Scientist: The target is a ubiquitin-like domain-containing protein from the fungal group leotiomyceta, and the site is an aspartate-rich surface with adjoining strands. The binder is an antibody Fv.

Target: MDQQPQDNQAATAPPPTEHLNIKVTDNNNEVFFKIKRTTQLKKLMEAFCSRQGKDISAVRFLFDGTRVRQDDTPDTLDMADGDTLEVHQEQIGG

Starting design: VH: QVQLVQSGAEVKKPGSSVKVSCKASGGTLTGYTIHWVRQAPGQGLEWIGRIRPKRDTANYNQKFKGRATITADKSTSTAYMELSSLRSEDTAVYYCARRDNPGPGIFDYWGQGTLVTVSS VL: QIQLTQSPSSLSASVGDRVTITCSASSSVRYFYWYQQKPGKAPKAWIYYASYLVSGVPSRFSGSGSGTDYTLTISSLQPEDFATYYCQQQDSGLYTFGGGTKVEIK

The two are predicted to dock like this:
């Protein structure tokens, strides 16, 4: 799932835009995910939390400052290649 | 065939505000991000910020936070950029641009530019 | 915020010359682009992902680089290549342009 674009690829066209490279960061760590535009972001959220030793219920994922739901997809959020999700501590009570 | 049509040139006094519009003709703003870029006379390009009209969410160059406000009206396919507390160094051509989606993230369509002149 | 420094700020060259423009980033960049701008006109996307030509860009143009150091090369300069070239990067929804390189034909 973690693949980055290569800077020195040949001059052929890149692959179709069905997949996006998304950065996920909690301000200390950066992880990059390659995901289809139609895939629920739940997979990405679970993978990030598992890799970082985080409880998914203890964090929230933000796109452009707004909360991402697990059933959101890159398409439903109008994400493009190279977009970023921010991970923050879940605010207890509300 | 999409065209981005911007509002006309403006002359402003220091301390005032300007609001530049950017209307999509022959297409929609929904599904895209709309960016604002300025260019002072004889100078380079400077990114101001962008909006995702579908989500009504904006991001700004830190230099302009507190002075720039980017909005969109989906019903009229129009994005706006307002810059407050104008100074002489804000004199520039202001462009709107659409980032492609799907695509590699290029700004594929640009407005014609709006000259904003700030002088006493 | 990542800063981009272009070099040179301007250059003058003859038709047929090989021209190289550089862009250095203050930290590593993943999404890197070049734009061309002619006087009085909006910029046009030219190269994306550091090395892929936008449709319609002549094959005499090429881009390379990774990390912090990027180049745009024109293998045989033509009169229509008179323009200013800007590098651009994106990270975390924030965009930065370089200061530009003006290419003048002798």
């Amino acid at each position: 799932m973690d693949q980055q674009p290569q800077d020195n690829q040949a001059a052929t066209a890149p692959p179709p835009t069905e997949h996006l490279n998304i950065k996920v960061t909690d301000n200390n760590n950066e992880v990059f995910f390659k995901i289809k535009r139609t895939t629920q972001l739940k997979k990405l959220m679970e993978a990030f939390c598992s890799r970082q030793g985080k409880d998914i219920s203890a964090v929230r994922f933000l796109f452009d400052g707004t909360r991402v739901r697990q059933d959101d997809t890159p398409d439903t959020l109008d994400m493009a290649d190279g977009d970023t999700l921010e991970v923050h501590q879940e605010q207890i009570g509300g | 065939q999409v065209q981005l049509v911007q509002s006309g040139a403006e002359v402003k006094k220091p301390g005032s505000s300007v609001k530049v519009s950017c209307k999509a003709s022959g297409g929609t703003l929904t599904g895209y991000t709309i960016h604002w870029v300025r260019q002072a006379p004889g100078q380079g390009l400077e990114w101001i910020g962008r909006i995702r009209p579908k989500r009504d969410t904006a991001n700004y160059n830190q230099k302009f936070k507190g002075r720039a406000t980017i909005t969109a009206d989906k019903s009229t396919s129009t994005a706006y950029m307002e810059l407050s507390s104008l100074r002489s160094e804000d004199t520039a051509v202001y462009y709107c641009a659409r980032r492609d989606n799907p695509g590699p993230g290029i700004f594929d369509y640009w407005g014609q530019g709006t000259l904003v002149t700030v002088s006493s | 915020q990542i800063q981009l420094t272009q070099s040179p700020s301007s250059l003058s060259a003859s038709v047929g010359d090989r021209v190289t423009i550089t862009c250095s980033a203050s930290s590593s960049v993943r999404y890197f682009y070049w734009y061309q701008q002619k006087p009085g006109k909006a910029p046009k996307a030219w190269i994306y992902y550091a090395s892929y030509l936008v449709s319609g860009v002549p094959s005499r143009f090429s881009g390379s680089g990774s990390g912090t150091d990027y180049t745009l090369t024109i293998s045989s300069l033509q009169p229509e290549d008179f323009a200013t070239y800007y590098c651009q990067q994106q990270d975390s929804g924030l965009y930065t342009f370089g200061g530009g390189t003006k290419v003048e034909i002798k």

Colleague: Every structure and binding change here is a computational prediction, not a measurement. H: and L: mark the binder's heavy and light chains, each numbered sequentially; unprefixed residues are the target's.

Scientist: H:Arg55 rests against Phe63 and Leu77 and hydrogen-bonds to Thr66. Does H:R55I retain, exceed or fall short of the starting design's binding?

Colleague: It is predicted to fall short, with no dependable pose. Isoleucine cannot make the Thr66 bond, which may be the cost.

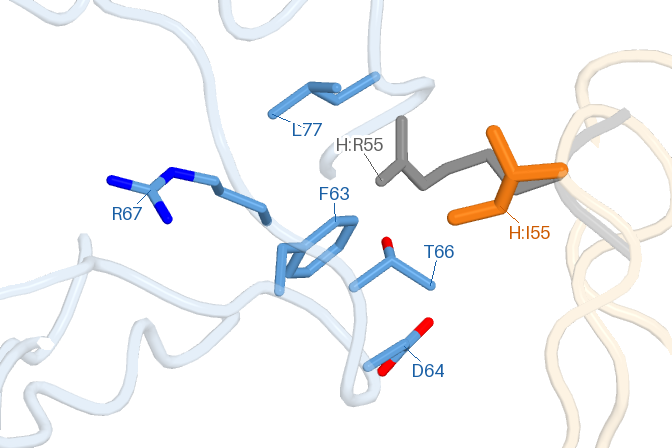
H:R55I overlaid on the earlier pose near Phe63, Thr66 and Leu77, with the old side chain gray, the new orange and target residues blue. Dashes in these pictures mark polar contacts in a single prediction; the description keeps to bonds found in a majority of the models.

Scientist: Does H:R55N, replacing that same arginine, affect binding?

Colleague: It seems to: predicted binding weakens sharply. Its placement is uncertain, but short, polar asparagine probably covers Phe63 and Leu77 poorly.

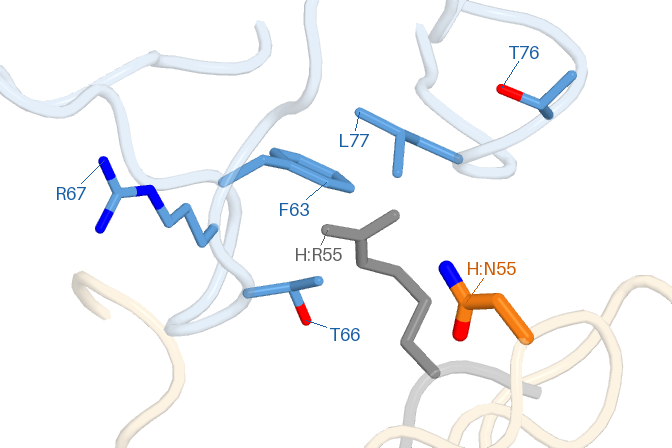
H:R55N near Phe63, Thr66 and Leu77.

Scientist: L:Ser92 hydrogen-bonds to Lys23 and meets Thr84 through packing and a backbone bond. Is it true that L:S92N binds more poorly?

Colleague: Yes, according to the prediction. No reliable structure emerges to explain why.

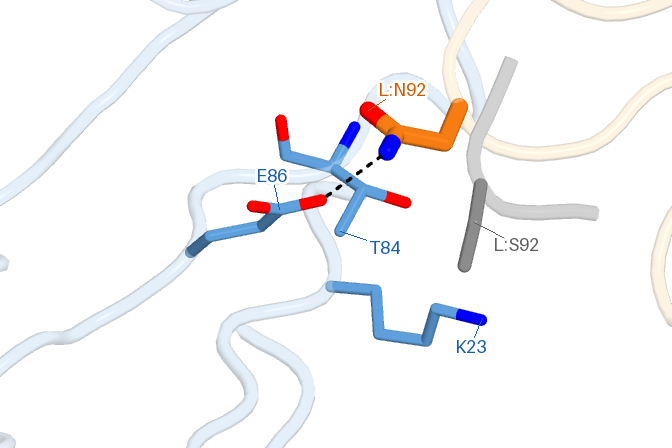
L:S92N near Lys23, Thr84 and Glu86.

Scientist: L:Arg30 lies against Phe32. Claim: L:R30F, together with H:R55I at the Phe63 and Leu77 patch, makes a better binder. Agree or disagree?

Colleague: Agree, it is predicted to bind better and becomes the running best. H:Ile55 covers Phe63 and Leu77, L:Phe30 meets Phe32, and a shifted pose adds hydrogen bonds from H:Lys54 to the Asp75 backbone and L:Tyr31 to Asn21. Since H:R55I alone loses ground, L:R30F appears responsible, perhaps by pairing aromatic rings.

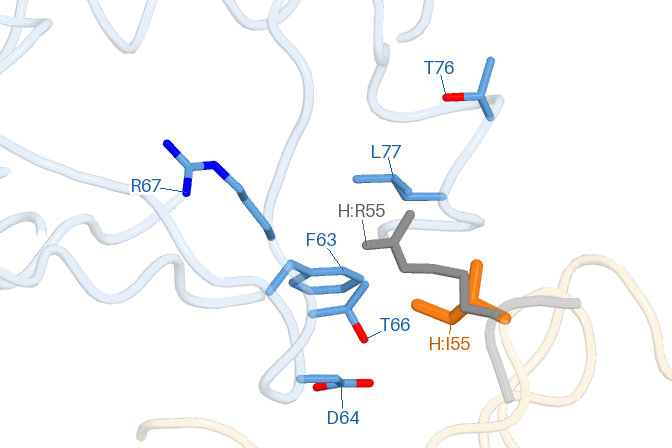
H:R55I in the paired variant, near Phe63, Thr66 and Leu77.

Scientist: L:Phe30 touches Phe32, and L:Gln90 hydrogen-bonds to the Gly82 backbone. What is the expected effect of L:F30L with L:Q90Y?

Colleague: It is expected to diminish binding. L:Leu30 touches Phe32 and Gly82, while L:Tyr90 touches Gly82 and bonds to Asp83. The pose moves, and Asp78 loses its bond to the H:Gly31 backbone and its salt bridge with H:Lys54. Those losses may matter, but neither swap can be blamed separately.

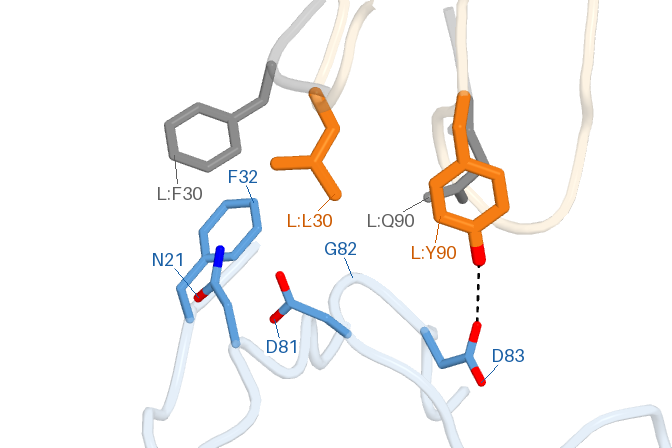
L:F30L and L:Q90Y near Phe32, Gly82 and Asp83.

Scientist: H:Arg52 forms salt bridges with Asp64 and Asp83, touches Phe63 and Asp78, and bonds to the Asp78 backbone. How does H:R52I compare with the running best?

Colleague: Its predicted binding falls far short. The pose is unresolved, but a hydrophobic side chain probably leaves those acids without an important partner.

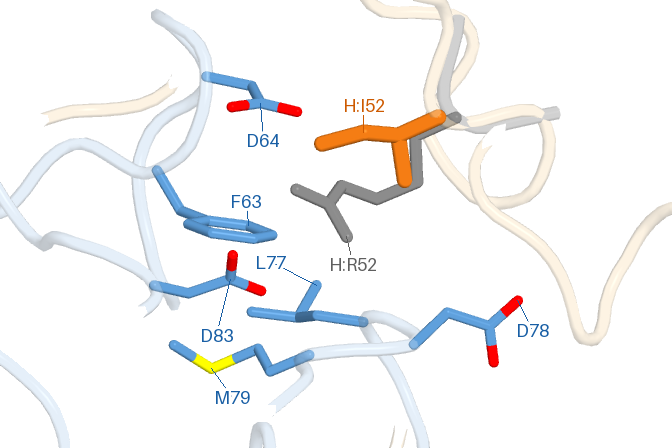
H:R52I overlaid on the earlier pose near Asp64, Asp78 and Asp83.

Scientist: H:R52V replaces the same arginine, and L:V54I changes a residue with no lasting target contact. Does the pair affect binding?

Colleague: It seems to: modelled binding weakens greatly, without a trustworthy pose. Losing the arginine's charge is again the likely cause, though the swaps aren't separated.

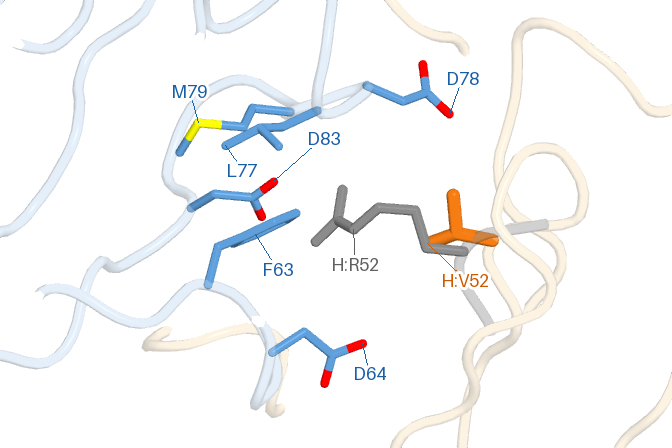
H:R52V near Asp64, Asp78 and Asp83.

Scientist: H:Arg99 forms a salt bridge with Asp83 and bonds to the Asp81 backbone. Is it true that H:R99Q binds more poorly?

Colleague: No, it is predicted to bind more strongly and is carried forward. H:Gln99 only grazes Ala80, but the pose shifts and L:Phe30 gains Asn21, Lys23 and Gly82. That packing may outweigh the contacts lost at Asp78 and Asp64, so the benefit looks indirect.

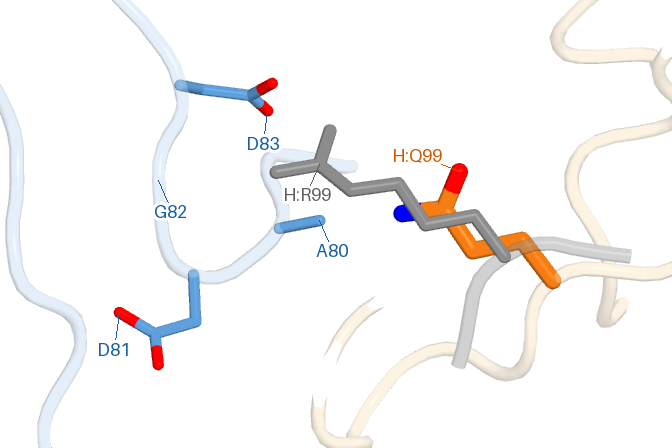
H:R99Q near Ala80, Asp81 and Asp83.

Scientist: L:Ser92 still bonds to Lys23 and touches Thr84. Claim: L:S92Q beats the running best. Agree or disagree?

Colleague: Disagree; it is predicted to bind worse. Glutamine lies against Lys23 and Thr84 without the hydrogen bond. The binder also shifts, undoing the new L:Phe30 packing, which may explain the decline.

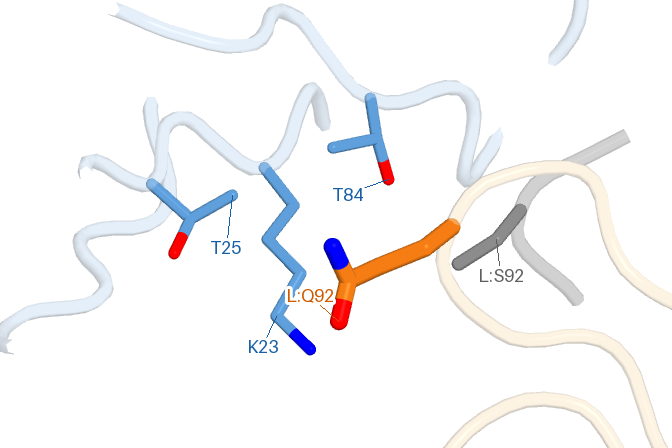
L:S92Q near Lys23, Thr25 and Thr84.

Scientist: H:Asn101 hydrogen-bonds to Arg37, Asp78 and the backbones of Asp78 and Met79, and touches Ala80. What should I expect from H:N101V?

Colleague: Expect much weaker binding. The new contacts are uncertain, but valine lacks the amide that probably holds this polar network together.

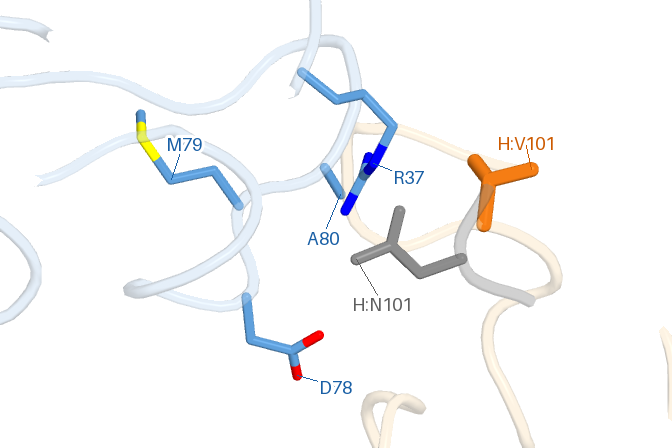
H:N101V overlaid on the earlier pose near Arg37, Asp78 and Met79.

Scientist: L:Tyr31 bonds to Asp81 and lies across Asp81 and Gly82. Does L:Y31L match, exceed or fall short of the running best?

Colleague: It falls far short in predicted binding, with no settled pose. Leucine offers neither the hydroxyl nor the flat ring, and either could matter against this loop.

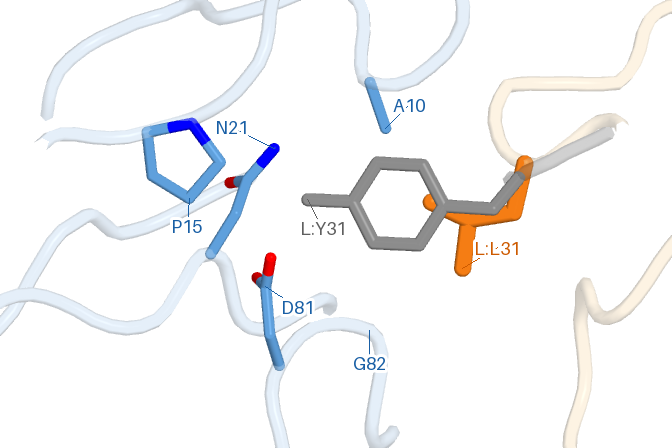
L:Y31L overlaid on the earlier pose near Asn21, Asp81 and Gly82.

Scientist: H:Pro102 makes no consistent target contact. Tell me whether H:P102R affects binding.

Colleague: It seems to: predicted binding improves greatly, making this the running best. H:Arg102 forms a salt bridge with Asp75 and leans on Arg37 despite their like charges. As the pose adjusts, H:Gly31 and H:Arg52 regain contacts with Asp78, while H:Arg52 loses its Asp64 bridge and H:Asn101 loses some hydrogen bonding. Reaching another acid plausibly outweighs those costs.

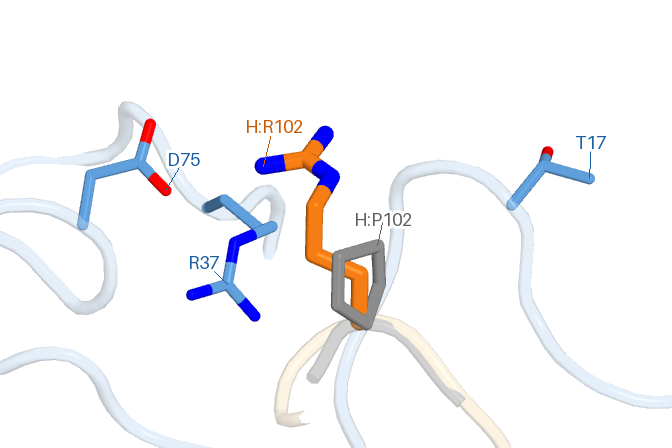
H:P102R near Thr17, Arg37 and Asp75.

Scientist: H:Ile55 covers Phe63 and Leu77, while H:Asn101 bonds to Arg37 and Asp78 and touches Ala80. Is it true that H:I55N with H:N101Y binds more poorly?

Colleague: Yes, far more poorly in the prediction. In a shifted pose, H:Asn55 merely brushes Leu77. H:Tyr101 keeps its backbone bond to Arg37 and presses against Arg37, Asp78 and Met79, but no longer bonds to Asp78. Lost hydrophobic cover and lost hydrogen bonds could both contribute.

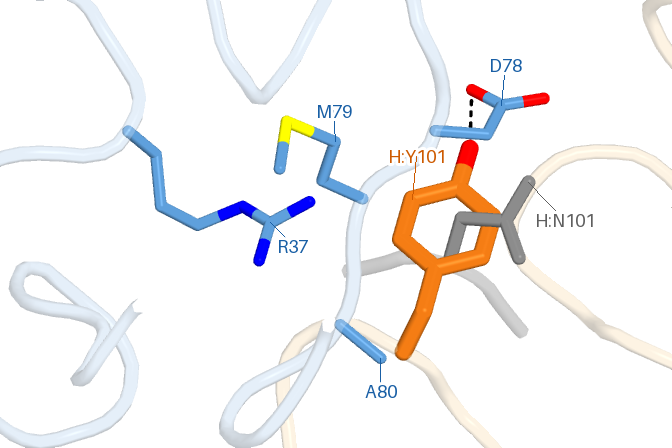
H:N101Y near Arg37, Asp78 and Met79.

Scientist: H:Tyr32 hardly reaches Asp78, and L:Ser92 bonds to Lys23. Claim: H:Y32N with L:S92M is a better binder. Agree or disagree?

Colleague: Disagree; predicted binding is about equal, so neither swap is kept. H:Asn32 stays marginal, and L:Met92 trades the Lys23 bond for packing against Thr25 and Thr84. That trade may be even, or the swaps may offset each other.

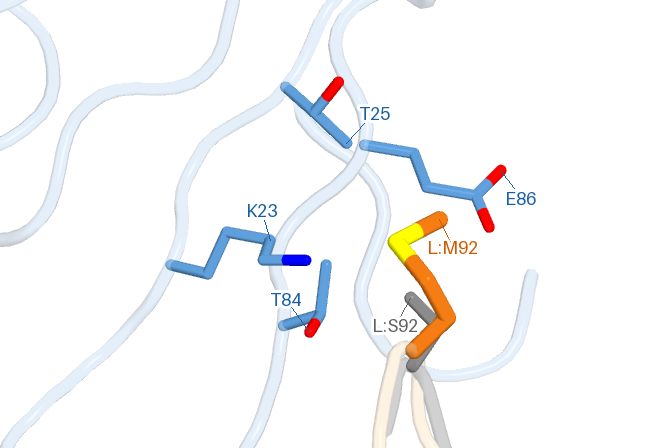
L:S92M near Lys23, Thr25 and Thr84.

Scientist: H:Thr57 touches and hydrogen-bonds to Asp64. In brief, what is the expected effect of H:T57F?

Colleague: It is expected to diminish binding. The ring sits against Asp64 and Gly65, H:Arg52 regains its Asp64 bridge, and H:Arg50 loses its bridge to Asp83. Asp64 probably prefers a hydroxyl to a nonpolar ring.

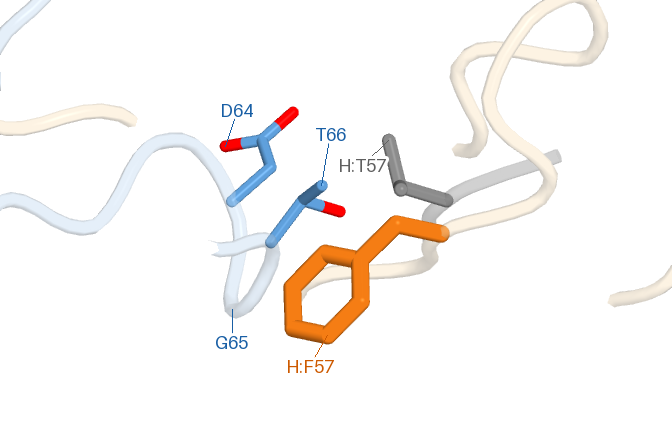
H:T57F near Asp64, Gly65 and Thr66.

Scientist: Which design ranks best overall?

Colleague: The one carrying H:R55I, H:R99Q, H:P102R and L:R30F, predicted to bind far better than the start.

Its sequence: VH: QVQLVQSGAEVKKPGSSVKVSCKASGGTLTGYTIHWVRQAPGQGLEWIGRIRPKIDTANYNQKFKGRATITADKSTSTAYMELSSLRSEDTAVYYCARQDNRGPGIFDYWGQGTLVTVSS VL: QIQLTQSPSSLSASVGDRVTITCSASSSVFYFYWYQQKPGKAPKAWIYYASYLVSGVPSRFSGSGSGTDYTLTISSLQPEDFATYYCQQQDSGLYTFGGGTKVEIK

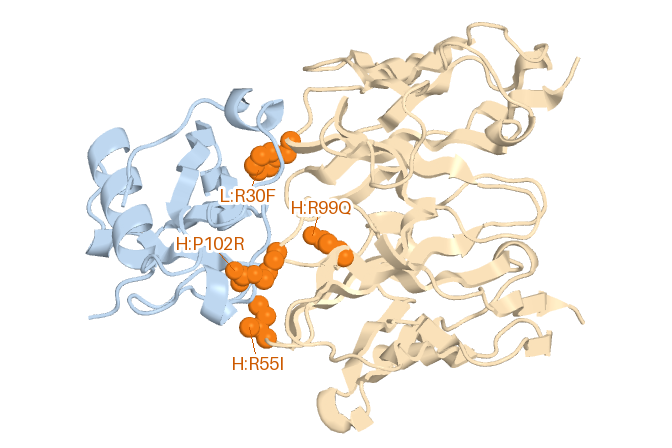
The final complex, with the target pale blue, the binder pale orange and side chains that differ from the start as orange spheres.

Scientist: So what does this target want from a binder?

Colleague: The predictions favor arginines facing its acids: H:Arg52 at Asp78 and Asp83, H:Arg102 at Asp75 and, judging by contacts alone, H:Arg50 at Asp64 and Asp83. Placement matters, since glutamine outranks arginine at H:99. They also favor hydrogen-bonding side chains, with H:Asn101 at Asp78, H:Thr57 at Asp64 and L:Tyr31 at Asp81. The hydrophobic patches suit phenylalanine at L:30, against Phe32, and a side chain at H:55 able to cover Phe63 and Leu77.

They disfavor replacing H:Arg52, H:Thr57, H:Asn101 or L:Tyr31 with nonpolar residues, putting asparagine at H:55, and exchanging L:Ser92 for asparagine or glutamine.